Side-chain swaps in an antibody Fv against a Chryseobacterium sorting domain protein

The target was a secretion system C-terminal sorting domain-containing protein from the Chryseobacterium group, possibly just one domain of it.

Target sequence: MAVSDVNKVSFKYYPNPVKDILTLSSSEKVNSISIYNVAGQLIKSNKDANTIDMSTLSTGIYLIKTNIGSEIQTFKVIKK

Starting Fv, with VH and VL each numbered sequentially: VH: QVQLVQSGAEVKKPGASVKVSCKASGYTFTDYGINWVRQAPGQGLEWMGLILSIFDFTNYAQKLQGRVTMTTDTSTSTAYMELRSLRSDDTAVYYCARMDYGGYLDYWGQGTLVTVSS VL: DIQMTQSPSSLSASVGDRVTITCKASQNIGKNLGWYQQKPGKAPKRLIYSASTLDSGVPSRFSGSGSGTEFTLTISNLQPEDFATYYCQQVAQLPWTFGQGTKLEIK

Computed backbone of the complex, before any changes:
């Protein structure tokens, strides 16, 4: 019995810290970007876009879940 | 129906490590974070840290940074807290607690007494 | 880090009394405050979240108020089961922090 490995797709995100717009850059299509707070609450989500507007969010740590190509990726950013 | 069941009491010597488990049931484990809170005898509650398993995100109290590791095993719905380089002032009851979406601790485990003595 | 200071550290009261416990934050936390009750040998139990919202099953004689930096927990018509230690907790900014506790004893 085999467990499927999750392949990570190469991508970049910027800026970090972010003031207004978080941008993802990848050779694969960015299918979604979702922003969560540190308690795990979904705050905002975009579909079929490689940017998401964070300008109205309070300063602090945010957790990002993104679907790029066929893979789910997560990372953290600092909102300034 | 939400239940957090912790591993049993432990007695350790200074310099050792302890790993406390917290098995969750009655909810979707990956939907909520787990916090760890300890309480020394006769003292108040001390927040130790949290883990959000889906994000591989942890945050630890500064005084414990470098000595504590929090992990999860999502296949068994179990959270773990490991504290290393134990000292006598680490003697406490260690609680796991589920964190709701506001950051509040809505369900608590029964606590695990860890005694550190020479 | 946000410090939470409770007062008093302990108090004695009689069944039927009305008591007030205060919690002060070292900076503005909005309404991001919870109250917990702990009886000897037991895990804490959440009473109130978002400063003033009672958790399910909590008697209406408990109430919370405040925002910003100053918060109160009020217990009206004190019952024998209310003798416990009470903690506030801020959830505005990591790391989460607890007040030092207020022990409510029977007179």
């Amino acid at each position: 019995m085999a467990v499927s490995d999750v392949n990570k797709v190469s991508f970049k995100y910027y800026p970090n810290p972010v003031k207004d717009i978080l941008t993802l850059s990848s050779s694969e299509k960015v299918n979604s970007i979702s922003i969560y707070n540190v308690a795990g609450q979904l705050i905002k989500s975009n579909k079929d876009a490689n940017t998401i507007d964070m300008s109205t969010l309070s300063t602090g740590i945010y957790l990002i879940k993104t679907n790029i190509g066929s893979e789910i990726q997560t990372f953290k950013v600092i909102k300034k | 129906q939400v239940q957090l069941v912790q591993s049993g009491a432990e007695v350790k010597k200074p310099g050792a490590s302890v790993k406390v488990s917290c098995k969750a049931s009655g909810y979707t484990f990956t939907d909520y974070g787990i916090n760890w809170v300890r309480q020394a005898p006769g003292q108040g509650l001390e927040w130790m840290g949290l883990i959000l398993s889906i994000f591989d995100f942890t945050n630890y109290a500064q005084k414990l940074q470098g000595r504590v590791t929090m992990t999860t095993d999502t296949s068994t719905s179990t959270a773990y807290m490991e504290l290393r380089s134990l000292r006598s002032d680490d003697t406490a009851v260690y609680y796991c607690a589920r964190m709701d979406y506001g950051g509040y601790l809505d369900y608590w485990g029964q606590g695990t007494l860890v005694t550190v003595s020479s | 880090d946000i410090q939470m200071t409770q007062s008093p550290s302990s108090l004695s009261a009689s069944v039927g009394d009305r008591v007030t416990i205060t919690c002060k934050a070292s900076q503005n936390i909005g309404k991001n405050l919870g109250w917990y009750q702990q009886k000897p040998g037991k895990a804490p139990k959440r009473l109130i979240y978002s400063a003033s919202t009672l958790d399910s099953g909590v008697p209406s004689r408990f109430s919370g108020s405040g925002s910003g930096t100053e918060f109160t927990l009020t217990i009206s018509n004190l019952q024998p089961e209310d003798f416990a230690t009470y903690y506030c907790q801020q959830v505005a900014q990591l790391p989460w922090t607890f007040g030092q506790g207020t022990k409510l004893e029977i007179k």

All structures and binding effects described here were predicted by computation, and none was measured in a laboratory.

The first step combined VH Leu52Thr and Phe57Glu and was predicted to be deleterious. Leu52 had rested on the target's Val38, Ala39 and Gly40, and Phe57 on its Val38, Ile61, Leu63 and Lys76. The variant could not be placed reliably. A shorter polar side chain and a carboxylate probably suited this largely hydrophobic patch poorly, even with a lysine nearby.

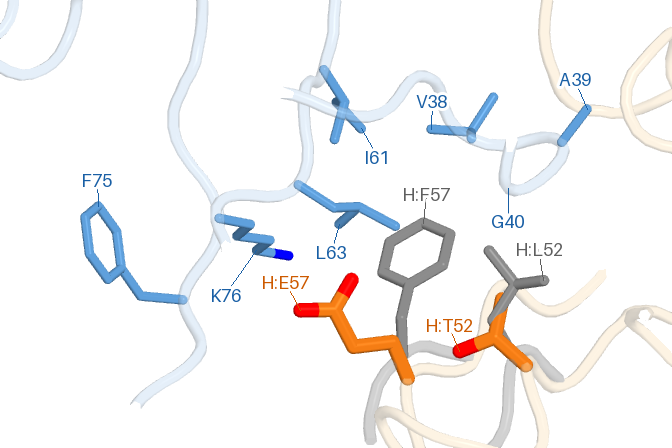
VH Phe57Glu and Leu52Thr overlaid on the parent's pose near target Val38, Ala39, Gly40, Ile61, Leu63 and Lys76, with old side chains gray, new ones orange and target residues blue. The close-ups each come from a single predicted structure, whose polar contacts are dashed; the text goes by what most predictions agree on, which may be fewer bonds.

With VH Asp100Met and Tyr101Glu, the modelled interface deteriorated sharply. In CDR-H3, Asp100 had only grazed target Ala39, whereas Tyr101 had lain against Gly40 and Gln41. No dependable binding mode remained. Losing the ring seemed the likelier cause, though the swaps were not separated.

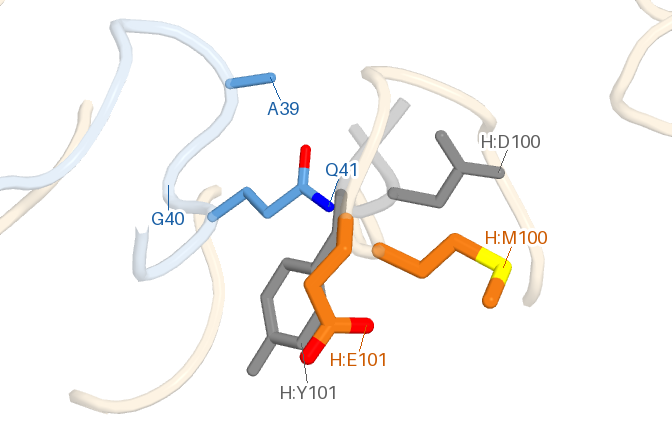
VH Tyr101Glu and Asp100Met with target Ala39, Gly40 and Gln41.

VH Phe57Val, Asp100Leu and Tyr101Gln together were predicted to be strongly deleterious. This step removed both the ring over target Val38 and Leu63 and the ring beside Gly40 and Gln41, and the Fv's position became uncertain. A leucine at the marginal position 100 presumably could not make up for them.

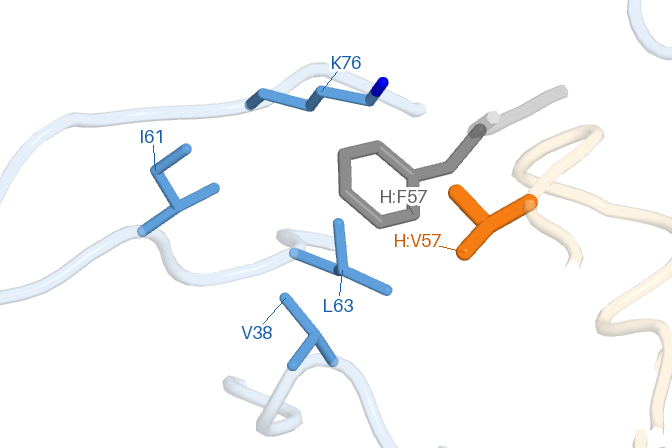
VH Phe57Val with target Val38, Ile61, Leu63 and Lys76.

Next came VH Phe55Ile and Phe57Tyr, and the modelled interface deteriorated badly. Phe55, in CDR-H2, had covered the target's Tyr36, Leu63 and Thr74, sharing Leu63 with Phe57. Both swaps looked conservative, yet no convincing complex emerged. Isoleucine lacks the flat face of a ring and tyrosine adds a hydroxyl to accommodate, so either could have spoiled the fit.

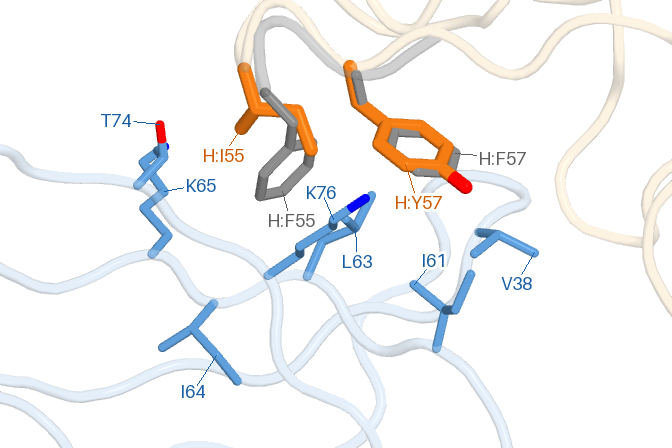
VH Phe55Ile and Phe57Tyr overlaid on the parent's pose near target Val38, Ile61, Leu63, Ile64, Lys65, Thr74 and Lys76.

Pairing VH Phe57Met with Gly103Leu was also predicted to be highly deleterious. A flexible chain replaced the ring on target Val38 and Leu63, and a bulky residue replaced a CDR-H3 glycine that just brushed Ala39. The binding mode was left unresolved. The loop may have needed glycine's small size or backbone freedom.

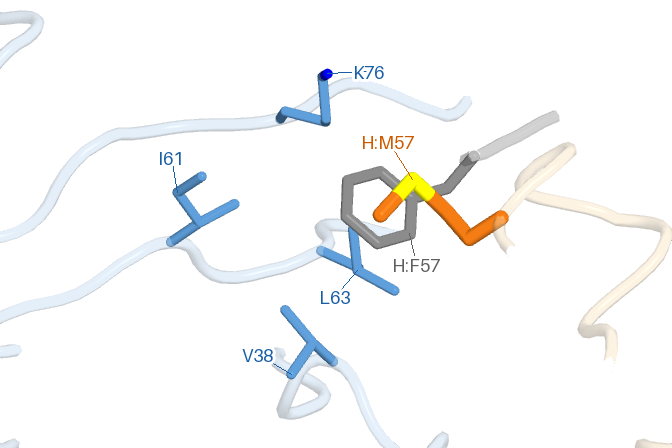
VH Phe57Met with target Val38, Ile61, Leu63 and Lys76.

With VH Ile54Leu and Met99Gln, the modelled interface improved greatly, and this variant became the parent. Ile54 had hardly reached target Thr74, but Leu54 packed against both Thr74 and Lys65. Met99 had simply leaned on target Ala39, whereas Gln99 hydrogen-bonded to its backbone.

The Fv also shifted. VH Tyr101 formed a main-chain hydrogen bond with the main chain of target Leu42, the backbone of VH Gly102 bonded to Gln41, and VH Phe55 reached Ile64. In exchange, VH Leu52 left Val38 and Ala39, and VH Phe57 left Ile61. The gain plausibly came from satisfying polar groups along the target's loop while extending the packing on its strands, but neither swap could be credited alone.

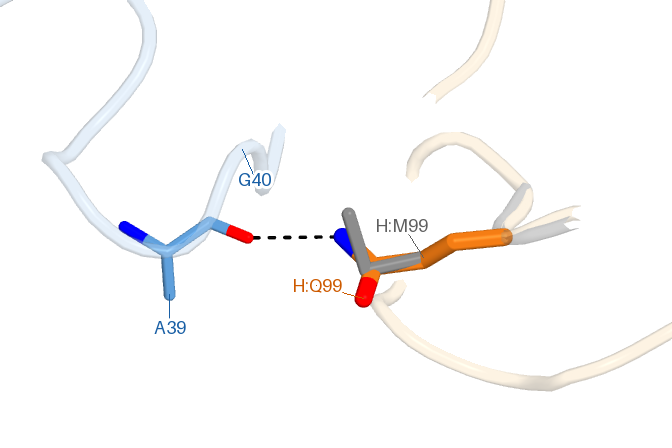
VH Met99Gln with target Ala39 and Gly40, the old binder overlaid on the new pose.

VH Phe55Arg with VL Leu94Lys was predicted to be severely deleterious. Phe55 had been nestled among target Tyr36, Leu63, Ile64, Lys65 and Thr74, and Leu94, in CDR-L3, had sat on Ala39. No trustworthy pose was found. Both swaps put positive charge at nonpolar contacts, in one case beside a target lysine, which probably made burial costly.

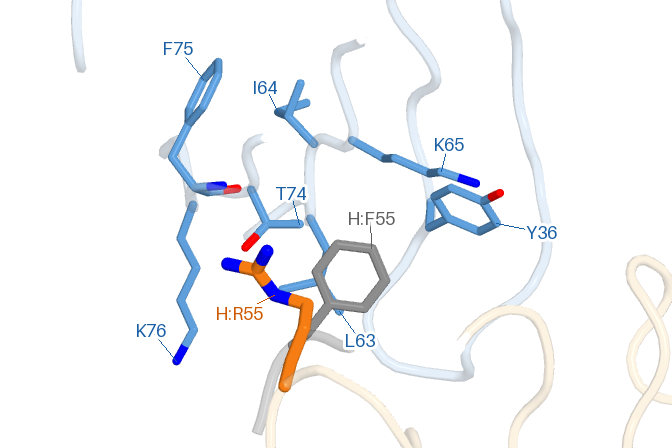
VH Phe55Arg overlaid on the parent's pose near target Tyr36, Leu63, Ile64, Lys65, Thr74, Phe75 and Lys76.

After VH Leu54Pro and Tyr101Asp with VL Lys31Ser, the modelled interface deteriorated markedly. Pro54 made a backbone hydrogen bond to target Thr74 but lacked leucine's packing on Lys65 and Thr74. Asp101 kept both the main-chain bond and the packing with target Leu42, and VL position 31 made no stable contact either way. The lost leucine packing may have contributed, though the contacts hardly explained so large a drop.

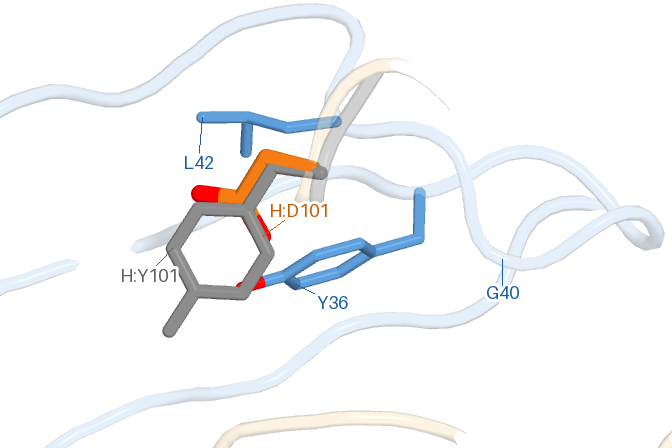
VH Tyr101Asp with target Tyr36, Gly40 and Leu42.

The combination of VH Leu52Met and Phe57His was predicted to be beneficial, and it became the new parent. Leu52 had been touching only target Gly40, while the longer, more flexible methionine spread across Ala39, Gly40 and Leu63. His57 retained phenylalanine's packing on Val38 and Leu63 and added a hydrogen bond to the Val38 backbone. Either the wider coverage or the polar ring could have supplied the gain.

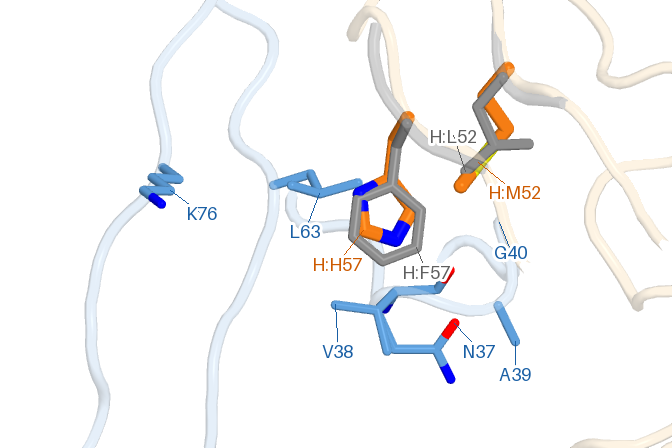
VH Leu52Met and Phe57His with target Asn37, Val38, Ala39, Gly40, Leu63 and Lys76.

VH His57Val, Asn59Phe and Gly103Leu made the modelled interface deteriorate steeply. His57 and Asn59 had both hydrogen-bonded to the backbone of target Val38, which neither replacement side chain could do, and Gly103 had lain just within reach of Gln41. The complex was no longer well defined. Added hydrophobic bulk seemed a poor trade for those polar contacts.

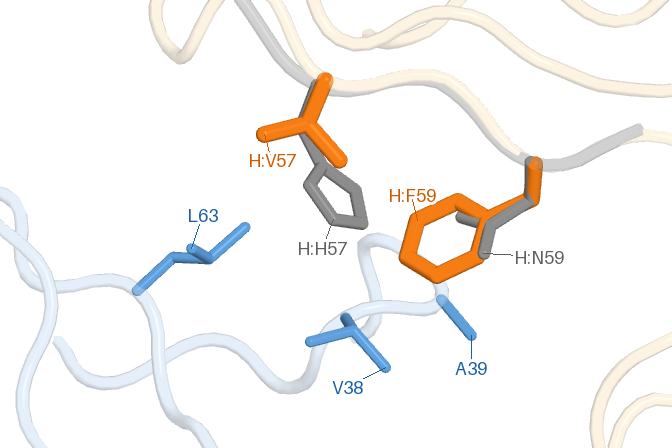
VH His57Val and Asn59Phe overlaid on the parent's pose near target Val38, Ala39 and Leu63.

The step with VH Tyr32His, Leu54Pro and Tyr101Pro was predicted to be strongly deleterious. Position 32, in CDR-H1, had no lasting contact before or after. Pro54 touched target Thr74 but not Lys65, and VH Met52 lost Ala39. Pro101 preserved the packing and main-chain bond with target Leu42, presumably through its carbonyl, since proline has no amide hydrogen. Thinner CDR-H2 packing was one plausible cause.

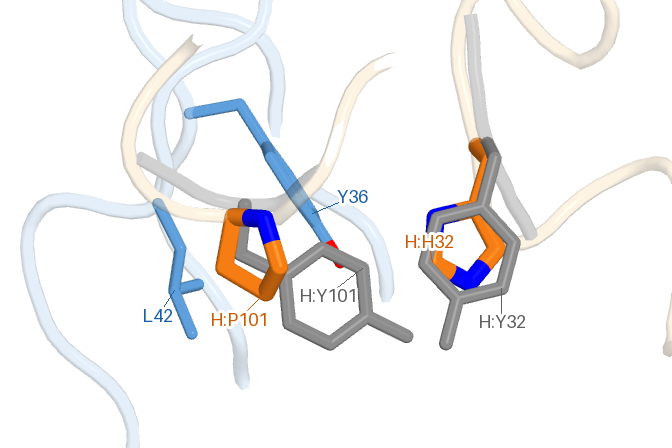
VH Tyr101Pro and Tyr32His with target Tyr36 and Leu42.

When VH Gly33Pro was combined with Leu54Pro, the modelled interface again deteriorated heavily, and no credible pose was obtained. Gly33 had made no steady contact, whereas Leu54 had packed on target Lys65 and Thr74. Pro54 had now appeared in three poor variants, suggesting that it shortened the loop's reach or distorted it, although it was never tested alone.

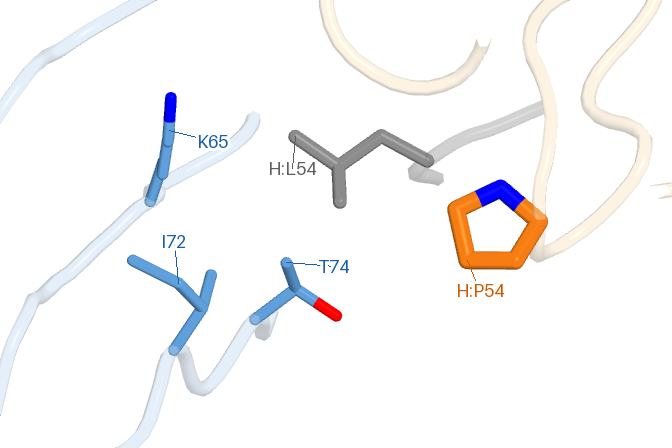
VH Leu54Pro overlaid on the parent's pose near target Lys65, Ile72 and Thr74.

VH Asp31Gly, Asn59Asp and Tyr101Phe were together predicted to be highly deleterious. Gly31 gave up the salt bridge from Asp31 to target Lys65. Asp59 lost the hydrogen bond to the Val38 backbone, perhaps because a carboxylate cannot donate to a carbonyl as asparagine's amide can. Phe101 kept the main-chain bond to Leu42 but no longer packed against it. Each swap thus removed something, and their shares were unclear.

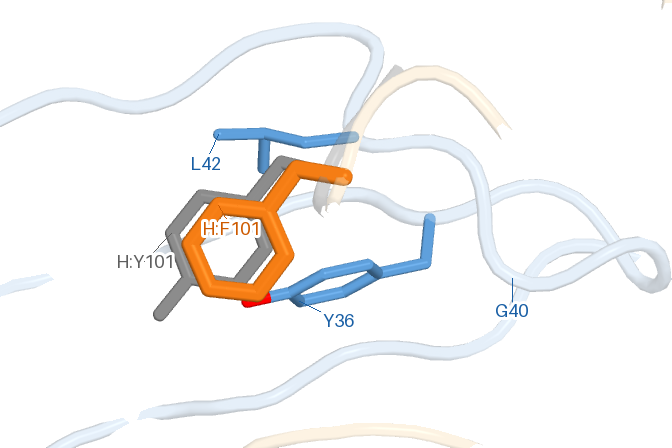
VH Tyr101Phe with target Tyr36, Gly40 and Leu42.

With VH Tyr32His, Gly33Pro and Gly102Lys, the modelled interface improved, and all three were carried forward. His32 stayed clear of the target, Pro33 lightly touched Gly40, and Lys102 made the same backbone bond to Gln41 as the glycine had. VH Phe55 actually lost its contact with target Lys65. The contacts did not explain the gain, though replacing two glycines may have steadied the loops. His32 and Pro33 had each appeared earlier alongside Pro54, which strengthened the suspicion against that proline.

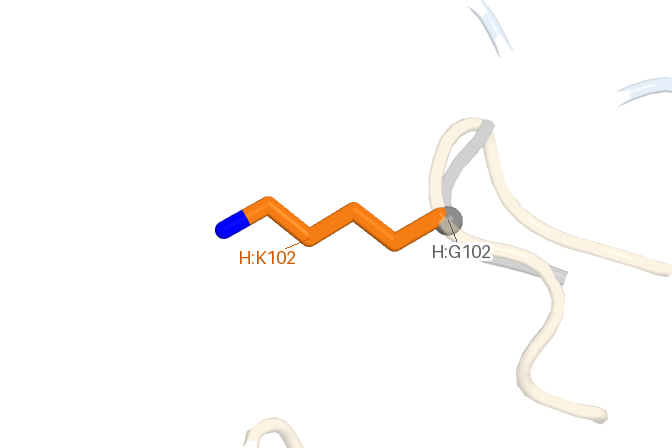
VH Gly102Lys, with no target residue near enough to be drawn.

VH His57Phe with VL Gln93Ser was predicted to be neutral, so the parent was kept. In this parent, His57 packed on target Val38 and Leu63 without its earlier hydrogen bond. Phenylalanine covered the same residues and also Lys76, while VL position 93 stayed off the target. Either ring appeared to serve, hinting that Met52 had mattered more in their joint gain.

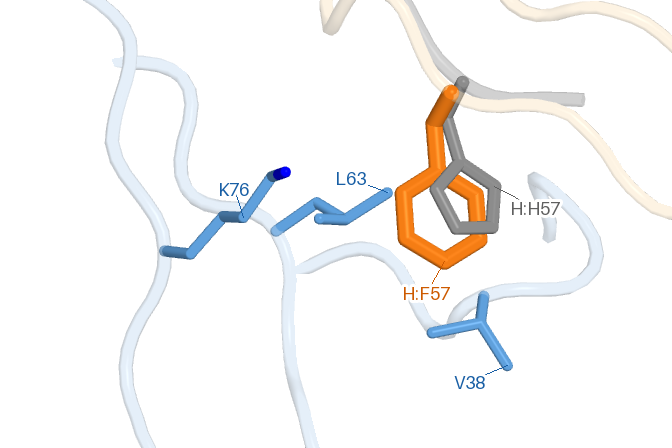
VH His57Phe with target Val38, Leu63 and Lys76.

Under VH Asp31Val and Gly103Glu with VL Leu94Met, the modelled interface deteriorated drastically, leaving the Fv without a reliable placement. Valine could not pair with target Lys65 as Asp31 had, glutamate added bulk and charge near Gln41, and methionine changed the side chain resting on Ala39. The lost salt bridge and the lost glycine were both reasonable suspects.

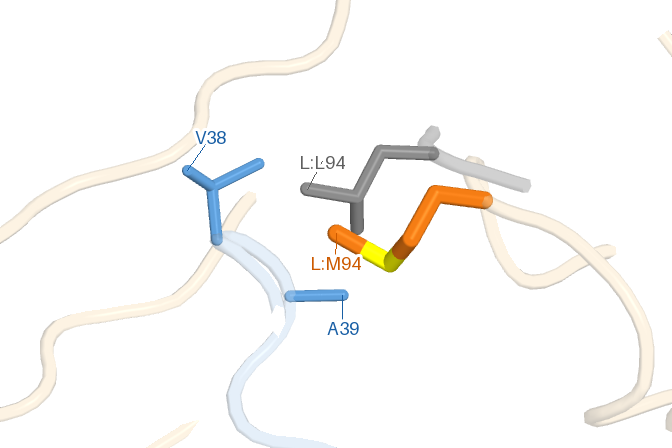
VL Leu94Met with target Val38 and Ala39.

VH Leu50Ile with Asp100Glu was predicted to be deleterious. Position 50 skimmed target Ala39 in both forms, while Glu100 lost aspartate's faint contact with Gly40. VH Phe55 regained Lys65 and VH His57 hydrogen-bonded to Lys76, but the main-chain bond between VH Tyr101 and target Leu42 disappeared. A small displacement of CDR-H3 may have outweighed the gains in CDR-H2.

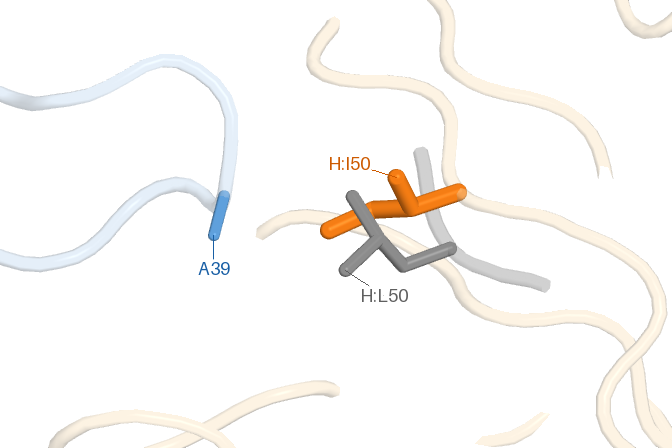
VH Leu50Ile with target Ala39.

The best design overall carried VH Tyr32His, Gly33Pro, Leu52Met, Ile54Leu, Phe57His, Met99Gln and Gly102Lys, with VL unchanged. Its modelled interface was confidently placed and greatly improved over the start.

Final Fv: VH: QVQLVQSGAEVKKPGASVKVSCKASGYTFTDHPINWVRQAPGQGLEWMGLIMSLFDHTNYAQKLQGRVTMTTDTSTSTAYMELRSLRSDDTAVYYCARQDYKGYLDYWGQGTLVTVSS VL: DIQMTQSPSSLSASVGDRVTITCKASQNIGKNLGWYQQKPGKAPKRLIYSASTLDSGVPSRFSGSGSGTEFTLTISNLQPEDFATYYCQQVAQLPWTFGQGTKLEIK

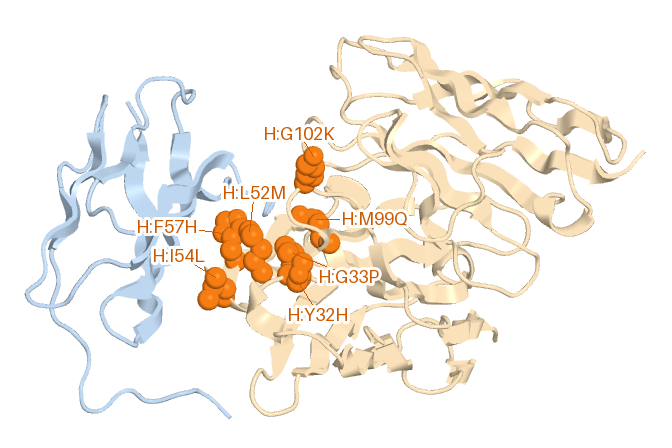
The whole final complex, with the target pale blue, the binder pale orange and side chains that differ from the start as orange spheres.

Taken together, the predictions favored hydrophobic and aromatic packing from CDR-H2 on the target's strands and adjoining loop. That meant methionine at VH 52 across target Val38 to Gly40 and Leu63, leucine at VH 54 on Lys65 and Thr74, and phenylalanine at VH 55 against Tyr36, Leu63, Ile64 and Thr74. VH 57 took histidine or phenylalanine over Val38 and Leu63. VL Leu94 and Trp96 covered target Ala39, and VH Asp31 supplied a counter-charge for Lys65.

Along the target's loop, the predictions favored hydrogen-bond partners: VH Asn59 for the backbone of Val38, VH Gln99 for that of Ala39, the main chain of VH Tyr101 for Leu42, and the main chains of VH Lys102 and VL Val91 for Gln41. They disfavored variants with charge at VH 55 or 57 or VL 94, a non-aromatic residue at VH 57, proline at VH 54, a large side chain at VH 103, or a replacement for VH Asp31, Asn59 or Tyr101. Because every step changed several residues, these preferences remained inferences from combinations.